The target is the sulfur carrier protein ThiS from Castellaniella.

Target sequence: MNPDDTNPTPNIITVHVNGQPLTVPAGSSLLQVLTHLTAGAEEVDSGRIATALNGQHIARGLRDQTLLTQGDHITTFEPITGG

Starting minibinder sequence: VNKAELFTPEIAQEAKEDIEILQELLKQAKDPKTKAKTKKPIKVASKALKEILAHVKEKEKKRGLKNN

Predicted complex (target, then binder):
């Protein structure tokens, strides 16, 4: 009936950033994901980016302690200043 | 993780700055759909700021600091 009874425990989870799926290691923090997406920590640390996780505001100083789980939705907000 | 233990005046300041970012996005939005997408996060961040400030004030009382 169901021959695939074995489910490996993956060290990888899927999260969504602004509606786009992204695979990351299990136990990744919000800071780690944002640093990877913004090509470095400088933009994350000193940039003007607001972040929500599953519709909840996460302050910049809490990002490194905010652990992600399978299916989390991350939304970033950055004003268009060059315009 | 107990987020309330991490609530400090610095975290409150960061929430305030995030509200300013969101308000700037709201001013830049031209269409109602984008405006609606920005108004909800502003409400959420404002509620978070109020909760952070309340915890900061409560911690100061527990340490015996006078709150004038």

Every structure and every effect on binding described here is predicted by computation rather than measured.

In the starting binder, the first parent, loop residue Leu6 rests against the target's Leu62 and Gln65, while Glu20 in the first helix makes no lasting contact. Does mutating both Leu6 and Glu20 to Lys compromise recognition of the target?

Yes, predicted recognition is compromised, and the parent stays. The variant cannot be placed reliably on the target. Putting a charge where leucine met leucine is a plausible cause, though the two mutations cannot be separated.

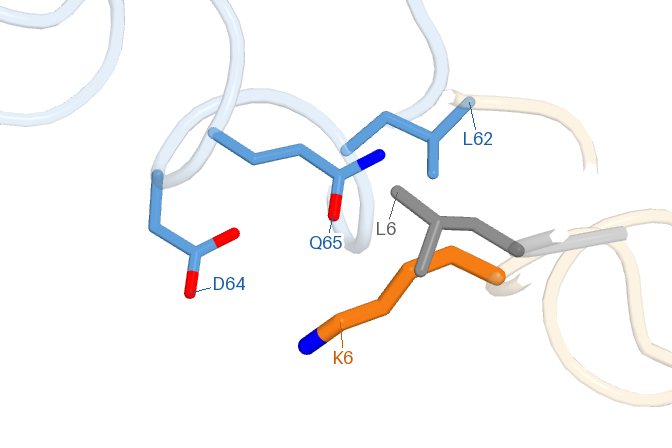
Leu6 to Lys is shown with the old side chain in gray, the new one in orange and the target's Leu62, Asp64 and Gln65 in blue. Only one of the repeated predictions is pictured each time, with dashes for its possible hydrogen bonds; some don't hold up in repeat predictions, and the text doesn't count them.

The binder's Glu24, in the first helix, forms a salt bridge with target Arg48 and touches Pro79; its Val44, in the second, lies against target Gln56 and His57. Does the variant with Glu24 to Thr and Val44 to Asn enhance binding?

No, predicted binding is about the same, and neither mutation is kept. Thr24 loses steady contact, while Asn44 hydrogen-bonds to the backbone of target Gly55. The gain may offset the losses, or the original contacts may contribute little.

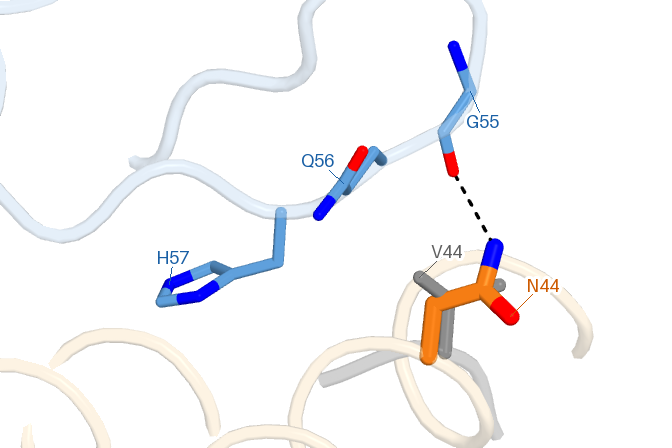
Val44 to Asn is shown with target Gly55, Gln56 and His57.

Leu25 in the binder's first helix meets target Phe77, Glu78 and Pro79, and Pro41 in its second helix also meets Phe77. Do Leu25 to Val and Pro41 to Met make this a better binder?

Yes, they are predicted to, and this variant becomes the parent. Val25 keeps the same partners, Met41 reaches target Ala52 and His57 as well as Phe77, and binder Lys37 now touches Phe77 too. The longer, flexible methionine may cover this surface more fully, although either mutation could be responsible.

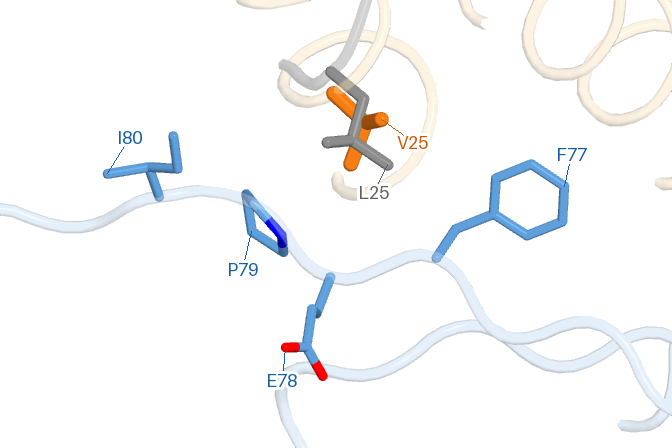
Leu25 to Val is shown with target Phe77, Glu78, Pro79 and Ile80.

Along the binder's first helix, Ile21 touches target Arg48 and Pro79, while Gln28 lies against target Pro79 and Ile80 and hydrogen-bonds to the latter's backbone. How does the variant with Ile21 to Val and Gln28 to Arg compare with the parent?

It probably underperforms the parent and is dropped. Val21 keeps its partners and adds target Ala50, but Arg28 only grazes Ile80, and binder Glu24 loses its salt bridge. Losing the glutamine's packing and hydrogen bond is a likely contributor.

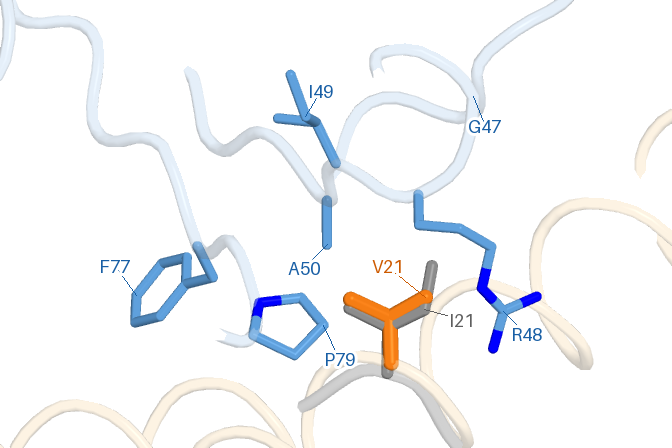
Ile21 to Val is shown with target residues including Arg48, Ala50 and Pro79.

In the binder's opening loop, Lys3 brushes target Ile58 and Thr66, and Phe7 touches target Leu62; in its second helix, Ala48 meets target His57. Do Lys3 to Met, Phe7 to Tyr and Ala48 to Asp compromise recognition?

No, predicted recognition improves, and all three pass into the new parent. Met3 and Tyr7 both lie against Leu62, and Asp48 adds a hydrogen bond to its contact with His57. More nonpolar cover for the leucine and a polar partner for the histidine could each help.

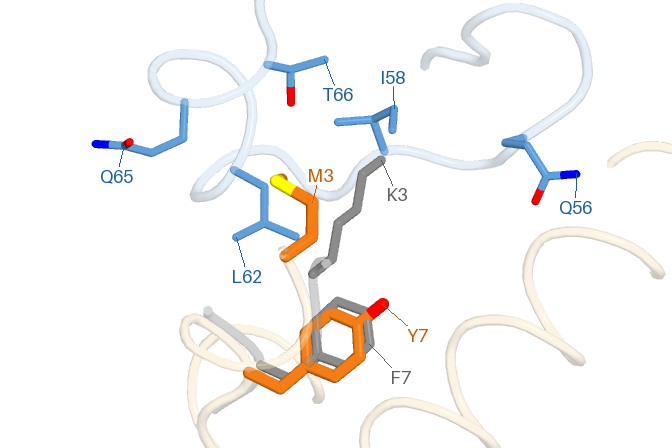
Lys3 to Met and Phe7 to Tyr are shown with target Gln56, Ile58, Leu62, Gln65 and Thr66.

Asp18 in the binder's first helix touches target Ala50, hydrogen-bonds to His57 and forms a salt bridge with Arg60. Binder Val44 and Ala45 also meet His57, with Val44 reaching target Gln56. Does combining Asp18 to Asn, Val44 to Ala and Ala45 to Glu enhance binding?

No, it greatly reduces predicted binding, and the parent stands. No dependable complex emerges. Asparagine lacks the charge that paired with Arg60, and glutamate may crowd His57, but no single mutation can be blamed.

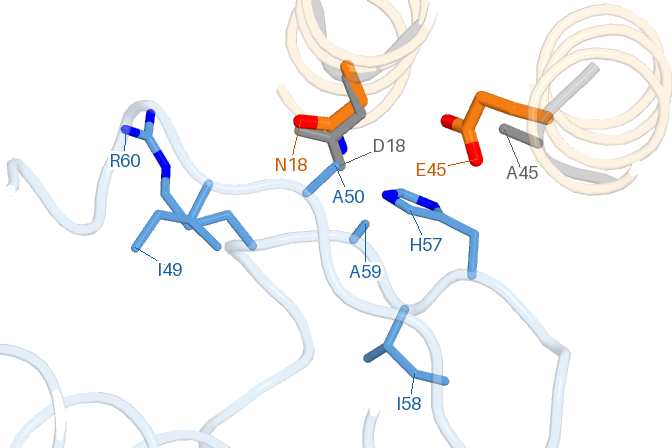
Asp18 to Asn and Ala45 to Glu are shown with target residues including Ala50, His57 and Arg60.

Binder Met3 rests on target Leu62, while Lys50 in the binder's second helix has no steady partner. Do Met3 to Ile and Lys50 to Pro make a better binder?

No, the prediction is a worse one, which is set aside. Ile3 still meets Leu62 and binder Met41 gains target Gly55, but binder Val44 loses Gln56 and Asp48 loses His57. Proline cannot donate a helical hydrogen bond, so it may distort the stretch that carries those two binder residues.

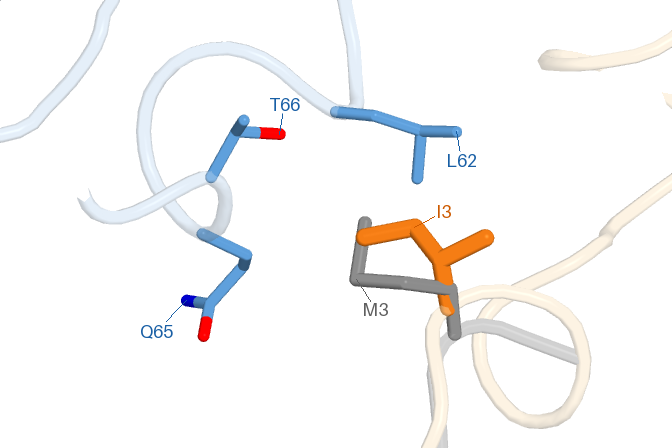
Met3 to Ile is shown with target Leu62, Gln65 and Thr66.

The binder's Leu6 covers target Leu62 and Gln65, and its Ile11, in the first helix, covers target Gly61 and Leu62. How do Leu6 to Asn and Ile11 to Glu affect the binder relative to the parent?

The variant is expected to underperform by a wide margin and is discarded. Asn6 only skims Gln65, Glu11 retains just Leu62, and binder Met3 loses that leucine, although binder Ile21 gains target Ala50. As with Lys6 earlier, polar side chains seem poorly suited to this nonpolar patch.

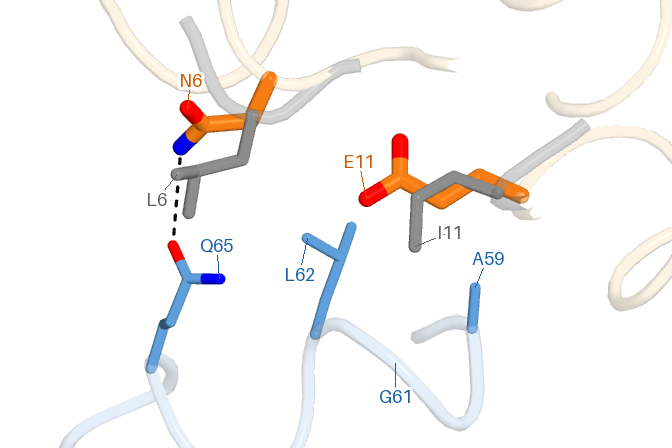
Ile11 to Glu and Leu6 to Asn are shown with target Ala59, Gly61, Leu62 and Gln65.

Glu14 in the binder's first helix leans on target Arg60 and hydrogen-bonds to the backbone of Arg60 and Gly61. Binder Val25 touches target Phe77 through Pro79, and binder Met41 touches target Ala52, His57 and Phe77. Do Glu14 to Ser, Val25 to Lys and Met41 to Tyr compromise recognition?

Yes, computed recognition is severely compromised, so the parent remains. The binder's placement is too uncertain to assign contacts. Serine may be too short to reach the backbone, lysine may bring charge into nonpolar packing, and tyrosine may be too bulky.

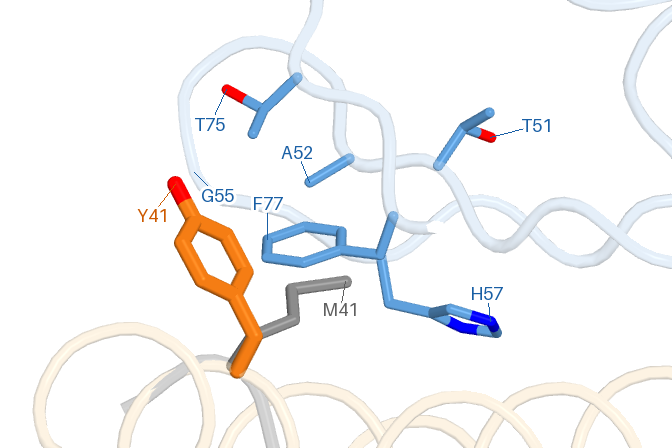
Met41 to Tyr is shown with target residues including Ala52, His57 and Phe77.

Binder Asp18 engages target Ala50, His57 and Arg60, while binder Gln28 holds target Pro79 and Ile80. Does the variant with Asp18 to Gly and Gln28 to Met enhance binding?

No, it reduces modelled binding and is not kept. Gly18 scarcely reaches Ala50 and His57, and Met28 retains only Pro79. Binder Glu14 loses Arg60 and Tyr7 loses Leu62, while binder Ile21 gains target Ile49 and Ala50, and Met41 gains target Gly55. The added packing apparently cannot replace the lost polar bonds, and glycine may also loosen the helix.

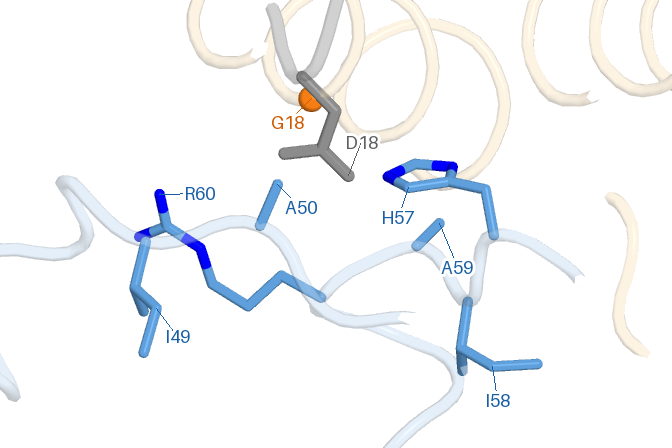
Asp18 to Gly is shown with target residues including Ala50, His57 and Arg60.

The binder's Tyr7 sits against target Leu62, and its Ala15, in the first helix, just reaches target His57. Do Tyr7 to Trp and Ala15 to Gly make this a better binder?

No, it is predicted to be worse, and the parent is unchanged. Trp7 only grazes Leu62, and Gly15 stays marginal at His57. Binder Asp48 loses His57, while Met41 gains target Gly55. The larger ring may fit less well, or glycine may make the helix less stable.

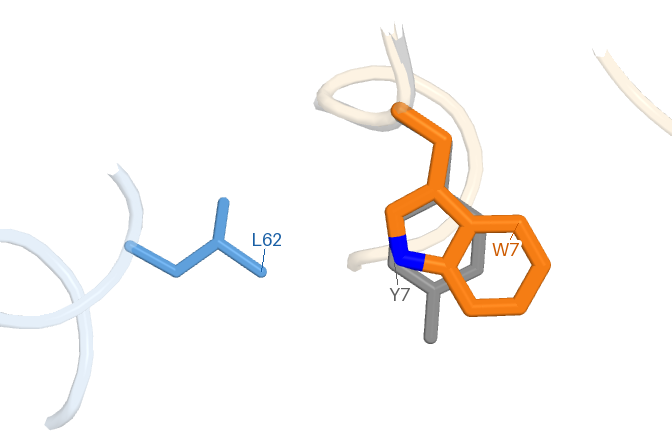
Tyr7 to Trp is shown with target Leu62.

Binder Glu24 pairs with target Arg48 and touches Pro79, and binder Ala45 sits against target His57. How does the variant with Glu24 to Ser and Ala45 to Arg fare against the parent?

It probably falls far short and is rejected. No trustworthy bound arrangement is found. Because the Thr24 variant gave up the same salt bridge without evident cost, suspicion falls on Arg45, which may not fit beside His57. The poor result of the variant containing Glu45 agrees, though neither was tested alone.

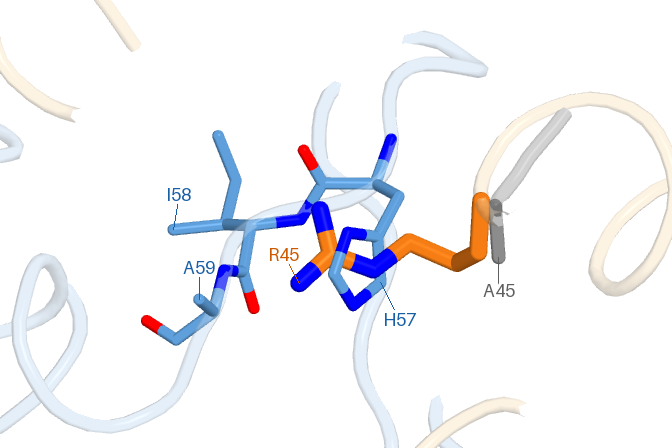
Ala45 to Arg is shown with target His57, Ile58 and Ala59, with the variant laid onto the parent's pose.

Binder Tyr7 contacts target Leu62, and Glu17 in the binder's first helix forms a salt bridge with target Arg60. Do Tyr7 to Arg and Glu17 to Tyr compromise recognition?

Yes, recognition is predicted to suffer, and neither is carried forward. Arg7 finds no steady partner, Tyr17 lies against Arg60 without pairing charges, and binder Glu14 loses its hydrogen bond to that arginine's backbone. This suggests that Arg60 prefers an acidic neighbor, that Leu62 prefers a less polar one, or both.

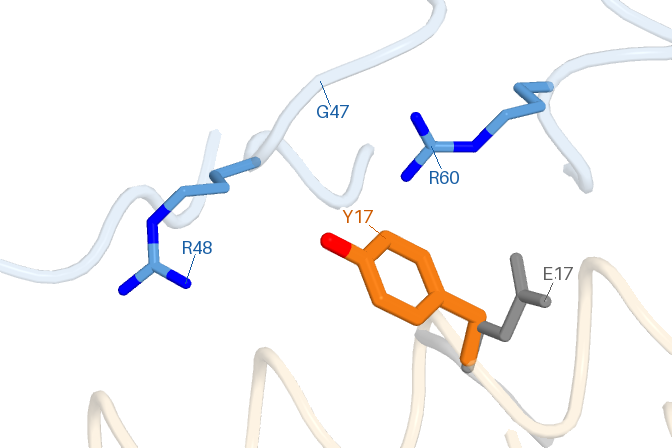
Glu17 to Tyr is shown with target Gly47, Arg48 and Arg60.

Neither Val1 at the binder's tip nor Gly64 late in its second helix makes lasting contact with the target. Does the variant with Val1 to Ser and Gly64 to Lys enhance binding?

Yes, it enhances predicted binding and becomes the parent. Neither new residue has a steady target partner, so contacts do not explain the gain. Lysine favors a helix more than glycine does and might stabilize the fold.

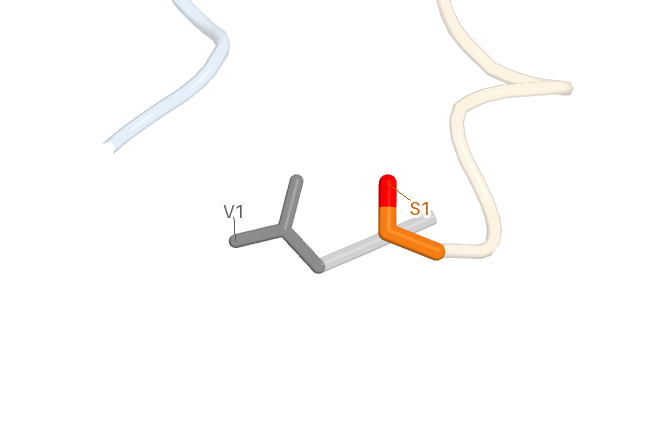
Val1 to Ser is shown with the earlier binder laid onto the variant's pose and no target residue near enough to draw.

Binder Ile21 meets target Arg48 and Pro79, and binder Val25 meets target Phe77, Glu78 and Pro79. Do Ile21 to Glu and Val25 to Phe make a better binder?

No, the prediction is a far worse one, and the parent is retained. Glu21 keeps Arg48 and forms a salt bridge with target Arg60 but leaves Pro79, while Phe25 touches only Pro79. Binder Glu24 and Gln28 both lose Pro79, and Glu24 its salt bridge, although binder Val44 gains target His57. A new charge pair seems a poor trade for the disrupted packing around the proline.

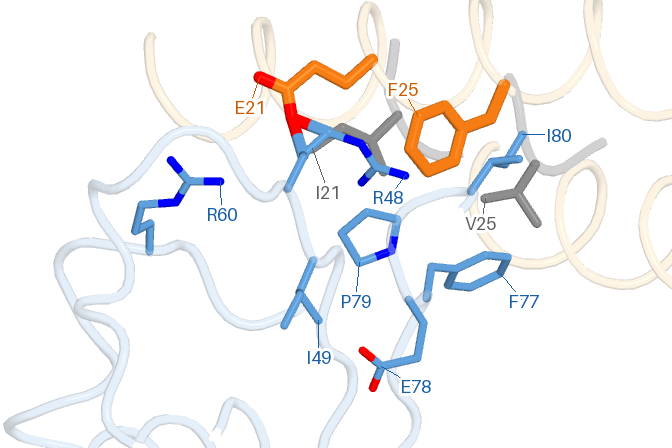
Ile21 to Glu and Val25 to Phe are shown with target residues including Arg48, Arg60, Phe77 and Pro79.

Binder Gln28 touches target Pro79 and Ile80 and bonds to the Ile80 backbone, while binder Asp48 hydrogen-bonds to target His57. How do Gln28 to Lys and Asp48 to Pro affect the binder compared with the parent?

The variant is expected to underperform greatly and is not adopted. Lys28 merely brushes Pro79, and Pro48 has no lasting contact. Binder Leu6 loses target Gln65, Val44 loses target Gln56, and Glu14 loses its bond to the target's Arg60 backbone, though Met41 gains target Gly55. Removing hydrogen bonds while putting proline in a helix may shift the whole interface.

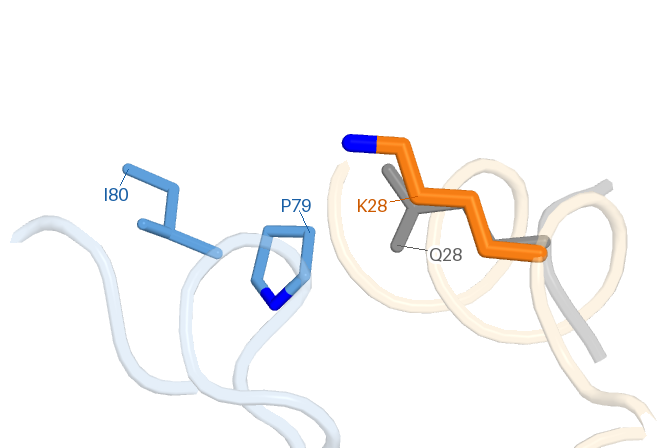
Gln28 to Lys is shown with target Pro79 and Ile80.

The best design overall carries Val1 to Ser, Lys3 to Met, Phe7 to Tyr, Leu25 to Val, Pro41 to Met, Ala48 to Asp and Gly64 to Lys. It is predicted to be far better than the start, and its interface is modelled with confidence.

Final sequence: SNMAELYTPEIAQEAKEDIEILQEVLKQAKDPKTKAKTKKMIKVASKDLKEILAHVKEKEKKRKLKNN

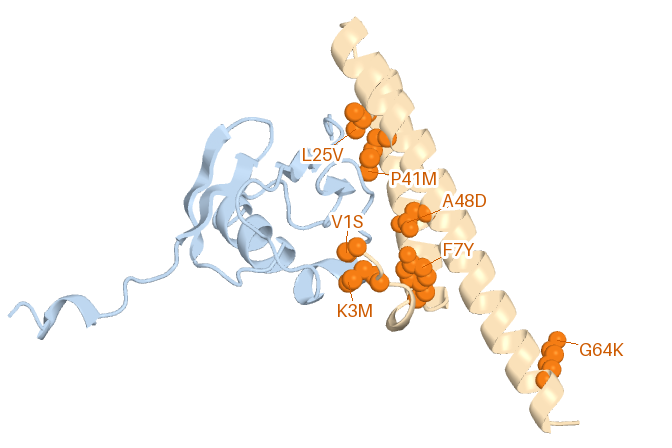
The whole final complex is shown with the target in pale blue, the binder in pale orange and the side chains that differ from the start as orange spheres.

The predictions favor a binder that covers two nonpolar patches and supplies polar partners between them, though every variant combines mutations, so individual preferences are inferred. Around target Leu62, they favor hydrophobic side chains at binder positions 3, 6 and 11. Around target Phe77 and Pro79, they favor the binder's moderately sized Ile21, Leu22, Val25 and Met41, with Gln28 bonding to the target's Ile80 backbone. Between the patches, they favor acidic binder residues: Glu14 for the backbone of target Arg60 and Gly61, Glu17 and Asp18 for the charge of Arg60, and Asp18 and Asp48 for target His57, beside which binder Ala45 stays small. The salt bridge from binder Glu24 appears more dispensable.

The predictions disfavor variants that put polar or charged side chains at binder positions 6, 11, 21 or 25, place bulky ones at 25 or 45, give up the hydrogen bond at 28, or introduce proline or glycine into the helices.